Student: The target is a dehydrogenase from Bacillales, possibly just one domain: MTLKWKIENSIFDSLFEADVWADSIANEMYAKLYDGYDTCDYKIAYGLAFRLAAIEEFRVITDNSIEDRYKVWVMPSTKGRIFQ

The starting design is a 93-residue minibinder: SKELIKLVEEKIAKLEAAKGKEPKEILKIVIEVVEDVMKKNKMPEDKKAIFNIILKVAKKMKNPSLSQALDIIELALMTLHMVKGLLEKQAAQ

In silico complex, binder last:
């Protein structure tokens, strides 16, 4: 299965600005513009994962193994679709 | 369980009290709290993913600024409040 990725290198100085950005990314992922987001800003990665984890249709997965990279992506989740 | 909810509440209070400490001590406390909660709380992998981001950043920052330390402790607090909410839902079922 091939995932569509958006990769960015922007870093925000404040948690507030990063959180606003993460909200926009979560909306784009909910709209299925891409499946995963790869960033060097931990603040964006956190805000994104937090928001995506609240969406019942998604299973959120992260990969933090690479220094200064934070990958966050989604797969379909059964938790929001039980026996339909 | 009620015991896990009390543990999380105690950890939230510990983090709030830590906000007045030196930045390196703040991060040390965050790491200890998050690891303890993850060890004692059986949670889905997607919720663990949130904690793992916090842990990676806190362990990597060797010379945090106060602002960075306070940002990280705030993220940990937000996540602990989410965990408490999930545990309270389970207890009500």
């Amino acid at each position: 299965m091939t995932l569509k990725w958006k990769i960015e290198n922007s870093i925000f100085d404040s948690l507030f600005e990063a959180d606003v950005w993460a909200d926009s990314i979560a909306n784009e992922m909910y709209a299925k513009l891409y499946d995963g987001y790869d960033t060097c800003d931990y603040k964006i990665a956190y805000g994104l994962a937090f928001r995506l984890a609240a969406i019942e249709e998604f299973r959120v997965i992260t990969d933090n193994s690479i220094e200064d990279r934070y990958k966050v992506w989604v797969m379909p989740s059964t938790k929001g679709r039980i026996f339909q | 369980s009620k015991e896990l909810i009390k543990l999380v509440e105690e950890k939230i209070a510990k983090l709030e009290a830590a906000k007045g400490k030196e930045p390196k001590e703040i991060l040390k406390i965050v790491i200890e709290v998050v690891e303890d909660v993850m060890k004692k709380n059986k949670m889905p992998e997607d919720k663990k993913a949130i904690f793992n981001i916090i842990l990676k950043v806190a362990k990597k920052m060797k010379n945090p600024s106060l602002s960075q330390a306070l940002d990280i402790i705030e993220l940990a607090l937000m996540t602990l409040h989410m965990v408490k909410g999930l545990l309270e839902k389970q207890a009500a079922q």

How does it sit?

Tutor: Its third and fourth helices lie against a target helix bearing Y42, A45, Y46, A49 and F50. Helix 3 also reaches the target's strands and the loop around N64. All structures here are computed, and every effect on binding is judged from those models rather than measured.

Student: With that as the baseline, the first trial is I53M. Binder I53, in helix 3, rests against target A45 and Y46. What happens?

Tutor: It ranks worse, with no reliable placement on the target. Methionine is also hydrophobic, but its flexible chain may fit less snugly than branched isoleucine.

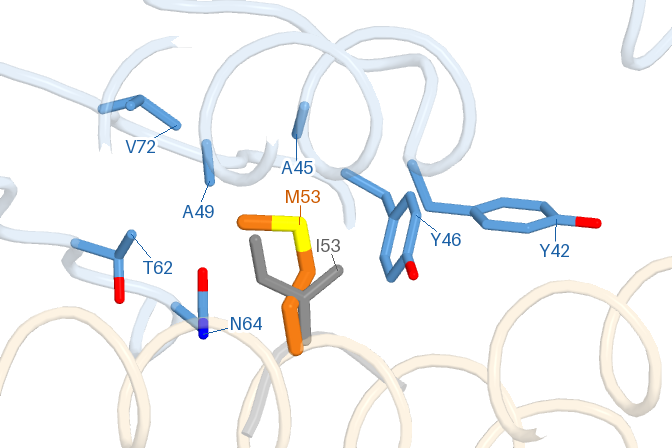
I53M is overlaid on the baseline pose near target A45 and Y46, with the old side chain gray, the new one orange and target residues blue. Each close-up shows one of several predicted models, with close polar atoms joined by dashes; only those that persist from model to model count as bonds in the text.

Student: What about I72Q, in helix 4, where isoleucine touches target Y42?

Tutor: That is expected to reduce affinity, and the binding mode becomes uncertain. A polar amide probably covers the aromatic ring less well.

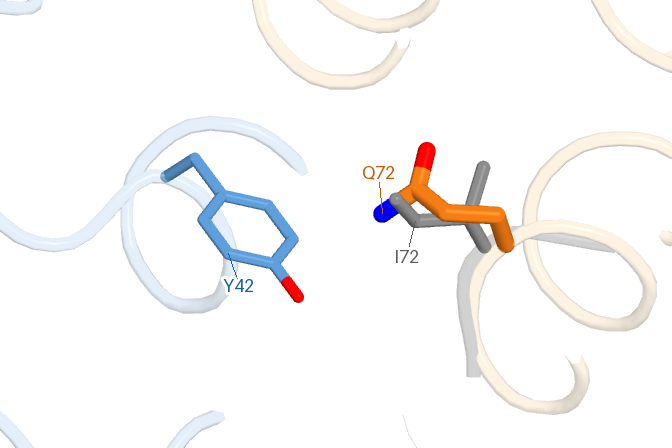
I72Q is overlaid on the baseline pose beside target Y42.

Student: Next is I53Y+I54V+I72L+T79I. The isoleucines cover target A45, Y46 and Y42, while binder T79 hydrogen-bonds to Y46.

Tutor: The set ranks worse and yields no dependable complex. Isoleucine cannot replace threonine's hydroxyl, and tyrosine may crowd position 53, but the four effects cannot be separated.

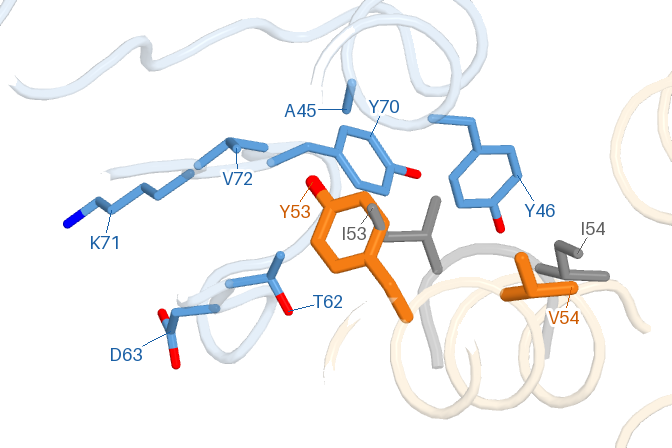
I53Y and I54V are shown near target A45, Y46 and Y70.

Student: And D46F+K47Q+I54Y+L75F? Binder D46 touches target V60 and forms a salt bridge with K79. Binder K47, also near that lysine, hydrogen-bonds to the target's A53 backbone. Binder I54 and L75 meet target Y46, with L75 also reaching L15 and Y42.

Tutor: Together they are predicted to be damaging, leaving the pose unresolved. Removing a salt bridge while adding three rings may disturb both charge pairing and fit.

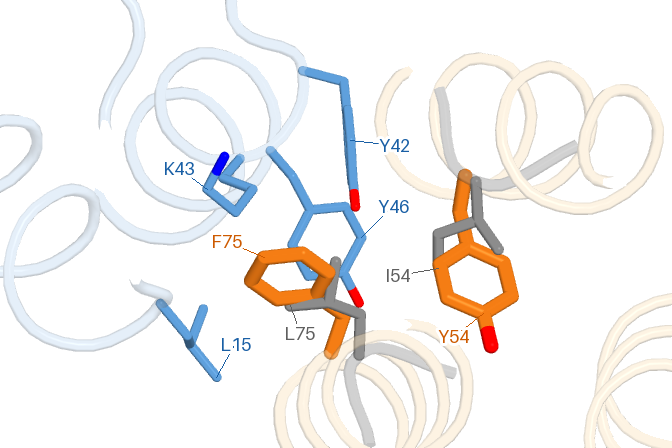
L75F and I54Y appear with target L15, Y42 and Y46.

Student: K47F+K60N+D71T+L75I changes binder K47 and L75 again. Binder K60 only grazes target E67 and D68, as binder D71 does L15 and Y42.

Tutor: This ranks worse, without a trustworthy pose. Moving the side chain's branch point at position 75 might spoil its fit, though no trial isolates that substitution.

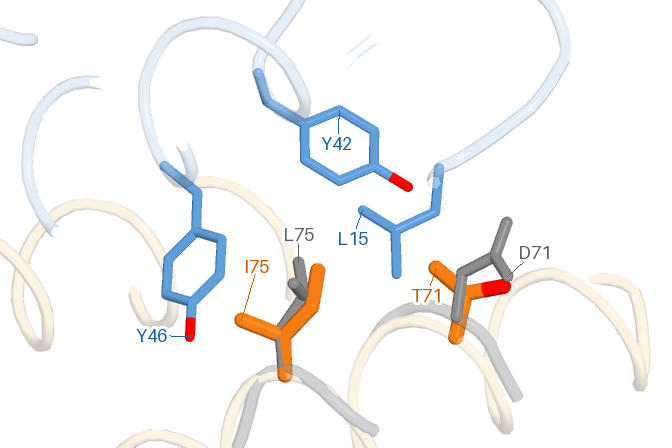
L75I and D71T are drawn beside target L15, Y42 and Y46.

Student: How does I54M fare, given that isoleucine's contact with target Y46?

Tutor: Predicted affinity falls, and the binder has no clear placement. As at position 53, shape seems to matter beyond hydrophobicity.

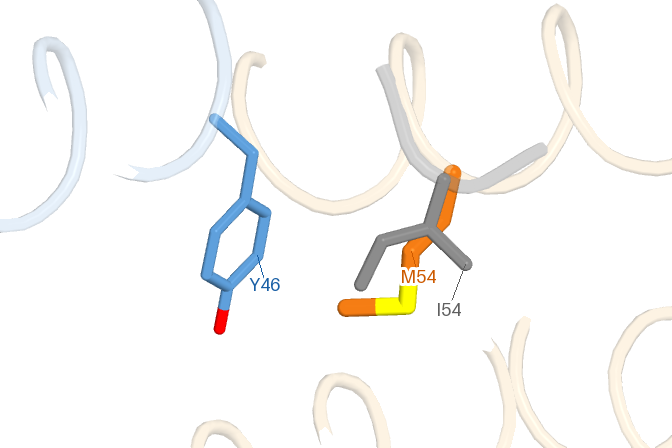
I54M is overlaid on the baseline pose next to target Y46.

Student: I53V puts a smaller branched residue at the site facing target A45 and Y46.

Tutor: It ranks worse, and the complex is uncertain. With one carbon fewer, valine may leave a gap that isoleucine fills.

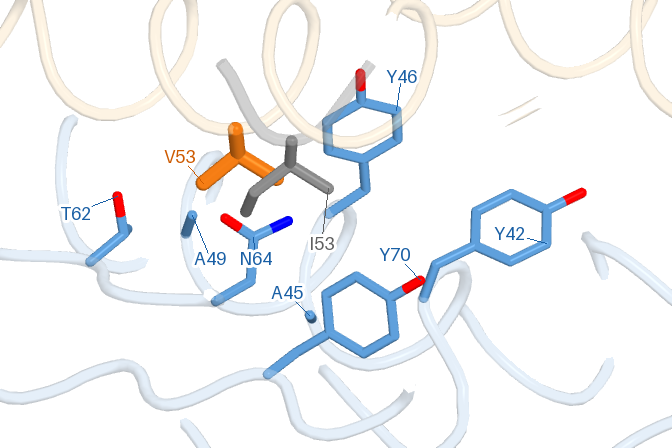
I53V is shown among target A45, Y46 and A49.

Student: What of D71L, in helix 4, where the aspartate just brushes target L15 and Y42?

Tutor: The substitution is predicted to be damaging. Leucine looks compatible with those neighbors, but no reliable contacts emerge to explain the result.

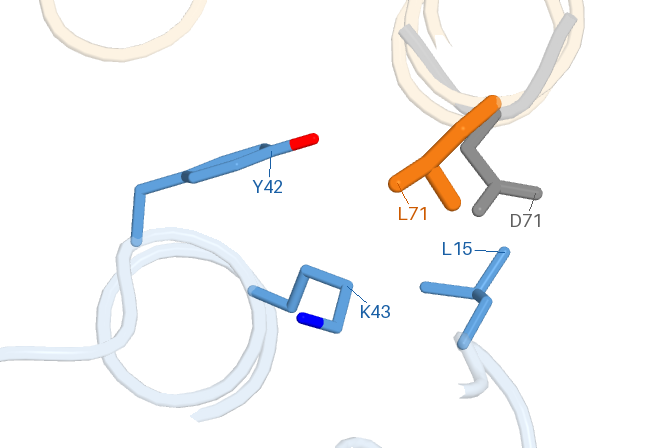
D71L appears near target L15, Y42 and K43.

Student: Then K56F. This helix 3 lysine hydrogen-bonds to the target backbone at N64, I66 and R69, and lies against N64 and Y70.

Tutor: It is predicted to be tolerated, ranking about level, so the baseline keeps lysine. Phenylalanine loses the hydrogen bonds but still meets N64 and Y70, while binder D46 gains contact with target R59. Ring packing may offset the lost bonds.

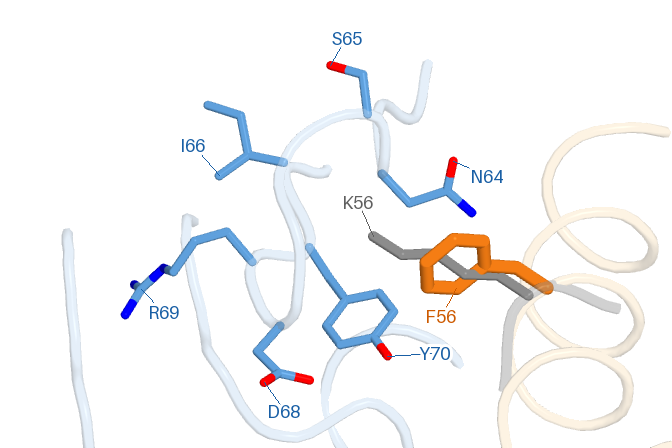
K56F is drawn with target N64, I66, R69 and Y70.

Student: What if the isoleucine against target A45 and Y46 becomes aromatic, as in I53F?

Tutor: That is expected to reduce affinity, and no credible complex results. A longer, a smaller and now a bulkier side chain have each ranked worse on their own, which suggests a site closely matched to isoleucine.

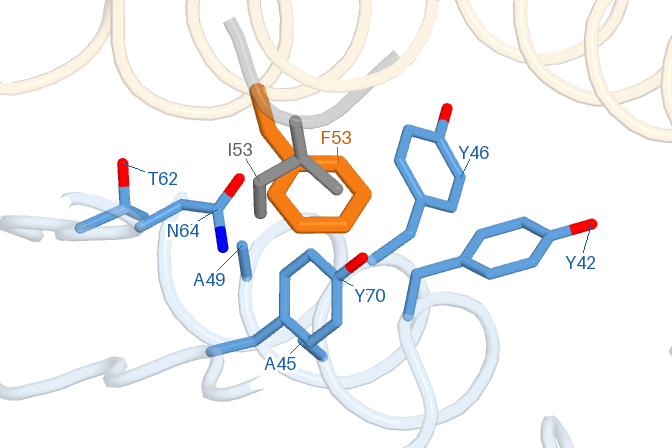
I53F is shown with target A45, Y46, T62 and Y70.

Student: And I50F+N52F+K56L+K60Y, all in helix 3? Besides the two lysines facing the target loop, it changes binder I50, which touches target Y46, A49 and F50, and binder N52, which skims N64.

Tutor: That combination ranks worse, with no convincing pose. Phenylalanine could be too bulky at binder position 50, but any of the four may contribute.

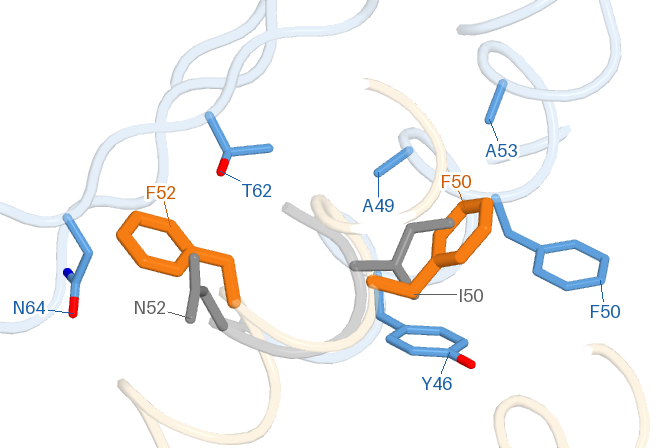
I50F and N52F appear beside target Y46, A49, F50 and N64.

Student: N41M lies in the binder loop before helix 3, where asparagine has no consistent contact with the target. Does it matter?

Tutor: It ranks far better and becomes the baseline. Methionine settles against target F83, near the end of that chain. Binder P44 also gains contact with F83, binder L4 with target Q84, and binder D46 with target A53, although binder K47 loses its hydrogen bond to A53. A hydrophobic side chain probably gives the phenyl ring a better resting place than an amide does, helping the target's tail lie along the binder.

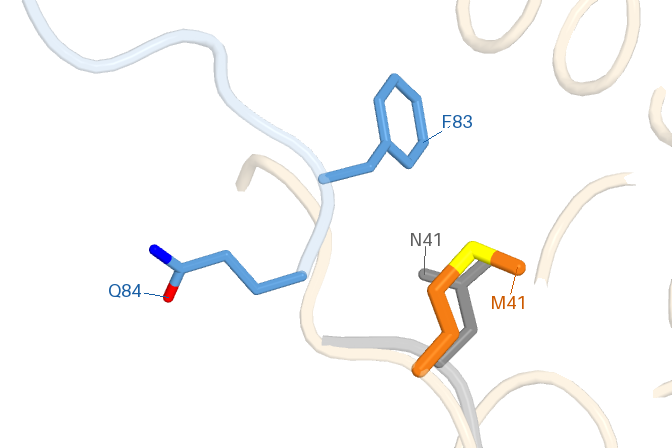
N41M is drawn next to target F83 and Q84.

Student: On top of M41 comes V30I+I50L+V57Q+M82Y. Binder V30, in helix 2, has no lasting target contact. Binder I50 meets target Y46, A49 and F50, binder V57 meets target Y42, and binder M82, in helix 4, meets target F50.

Tutor: This set is expected to enhance affinity, and all four substitutions join the baseline. Binder L50 and Y82 keep their predecessors' partners, while I30 stays off the interface. Binder Q57 still touches target Y42 and adds a hydrogen bond to Y70. Elsewhere, binder D71 now rests on target L15, binder I53 loses contact with target T62, and binder T79 loses a backbone hydrogen bond to Y46. An amide suits a tyrosine's hydroxyl, and a ring at position 82 may suit target F50, but no single substitution can take the credit.

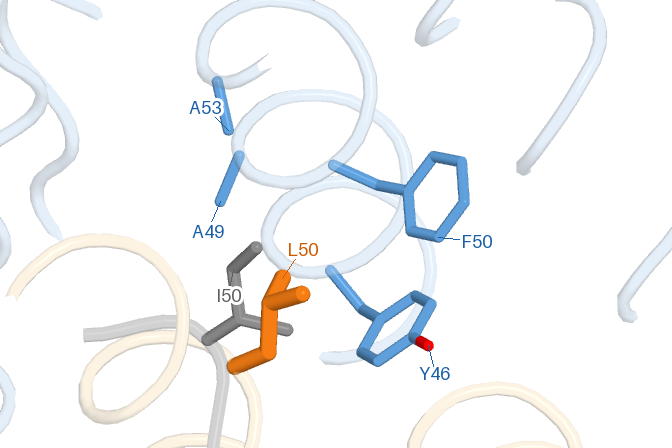
I50L is shown among target Y46, A49, F50 and A53.

Student: What about M41Y+I54A+D71L+E74F? Binder M41, I54 and D71 touch target F83, Y46 and L15 respectively, and binder E74, in helix 4, only grazes L15.

Tutor: It ranks far worse, and the pose is no longer dependable. Alanine would leave Y46 less covered, and tyrosine may not adapt to F83 as methionine does. D71L also ranks worse alone on the starting design, but its share here is unknown.

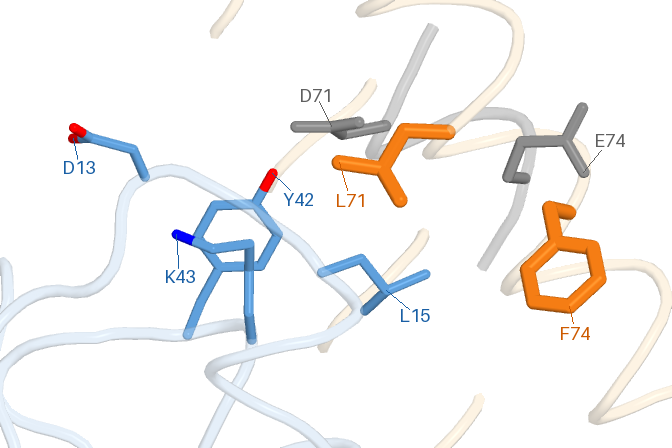
D71L and E74F appear near target D13, L15, Y42 and K43.

Student: Next is P44Q+K60G+I72Q+L75M. Binder P44, in the loop, lies along target G80 through F83, and binder K60 now forms a salt bridge with target D68. Binder I72 and L75 share target Y42, with L75 also reaching L15 and Y46.

Tutor: These are predicted to be damaging together. Both glutamines only skim the target, and glycine gives up the salt bridge. Binder M75 keeps leucine's partners and adds a backbone hydrogen bond to Y46. Binder M61 gains contact with target Y42, and binder M78 with target Y46 and F50, but binder L4 and K47 lose Q84 and F83. The new contacts apparently cannot make up for those lost around the tail and elsewhere.

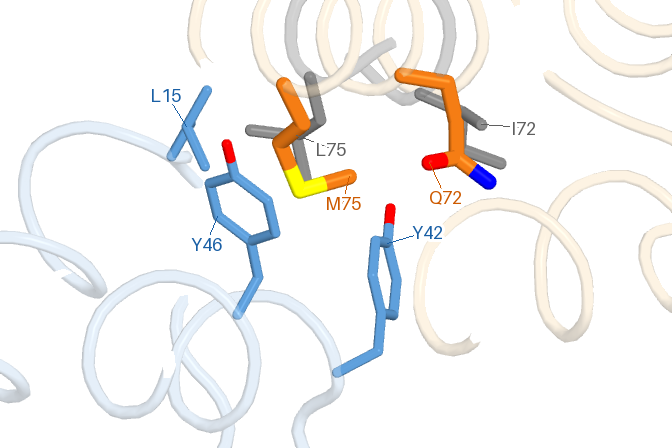
L75M and I72Q are drawn with target L15, Y42 and Y46.

Student: How does Q57Y compare? The glutamine touches target Y42 and hydrogen-bonds to Y70.

Tutor: It is expected to reduce affinity sharply. Tyrosine still meets Y42, but the bond to Y70 is gone. Its rigid ring probably cannot place a polar group where glutamine does, and may be too large for the site.

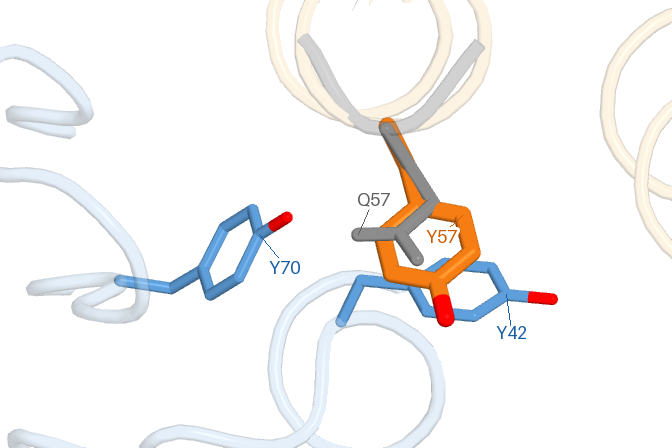
Q57Y is shown beside target Y42 and Y70.

Student: And A49V+I53V+D71K+I72V? In helix 3, binder A49 touches target T62, and binder I53 meets target A45, Y46 and Y70. In helix 4, binder D71 and I72 rest on target L15 and Y42 respectively.

Tutor: The combination ranks far worse, with no clear binding mode. Valine may crowd position 49 while underfilling positions 53 and 72, and position 71 reverses its charge. That agrees with I53V alone, though the causes remain entangled.

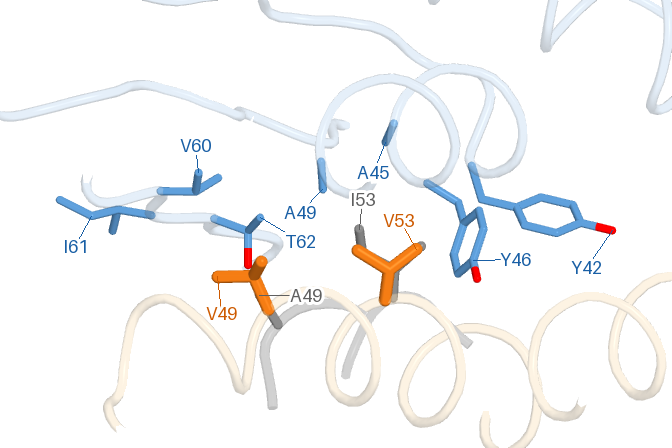
I53V and A49V appear with target A45, Y46 and T62.

Student: Which design ranks best overall?

Tutor: The one carrying V30I+N41M+I50L+V57Q+M82Y. It ranks far better than the start, and its interface is predicted with confidence. Its sequence is: SKELIKLVEEKIAKLEAAKGKEPKEILKIIIEVVEDVMKKMKMPEDKKALFNIILKQAKKMKNPSLSQALDIIELALMTLHYVKGLLEKQAAQ

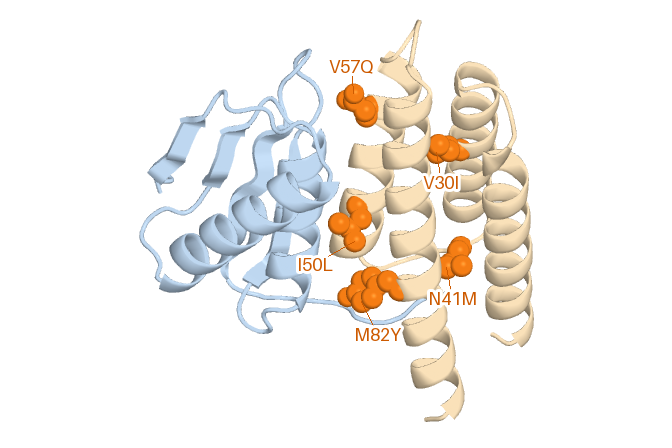
The whole final complex is shown with the target pale blue, the binder pale orange and the side chains that differ from the start as orange spheres.

Student: So what does this target want from a binder?

Tutor: The predictions favor closely fitted aliphatic side chains over target Y42, Y46 and F50: isoleucine at binder positions 53, 54 and 72, and leucine at 50 and 75. The evidence is clearest at position 53. They also favor hydrophobic cover for target F83, where methionine at binder position 41 brings the largest predicted gain, with binder P44 alongside.

Around that core, the best model pairs binder T79 with target Y46, binder Q57 with target Y70, and binder K60 with target D68, and sets binder Y82 against target F50. Binder position 56 accepts either lysine or phenylalanine. The predictions argue against resizing binder I53, and against methionine at 54, tyrosine at 57, leucine at 71 or glutamine at 72. Added hydrophobic bulk appears to help only where its shape fits.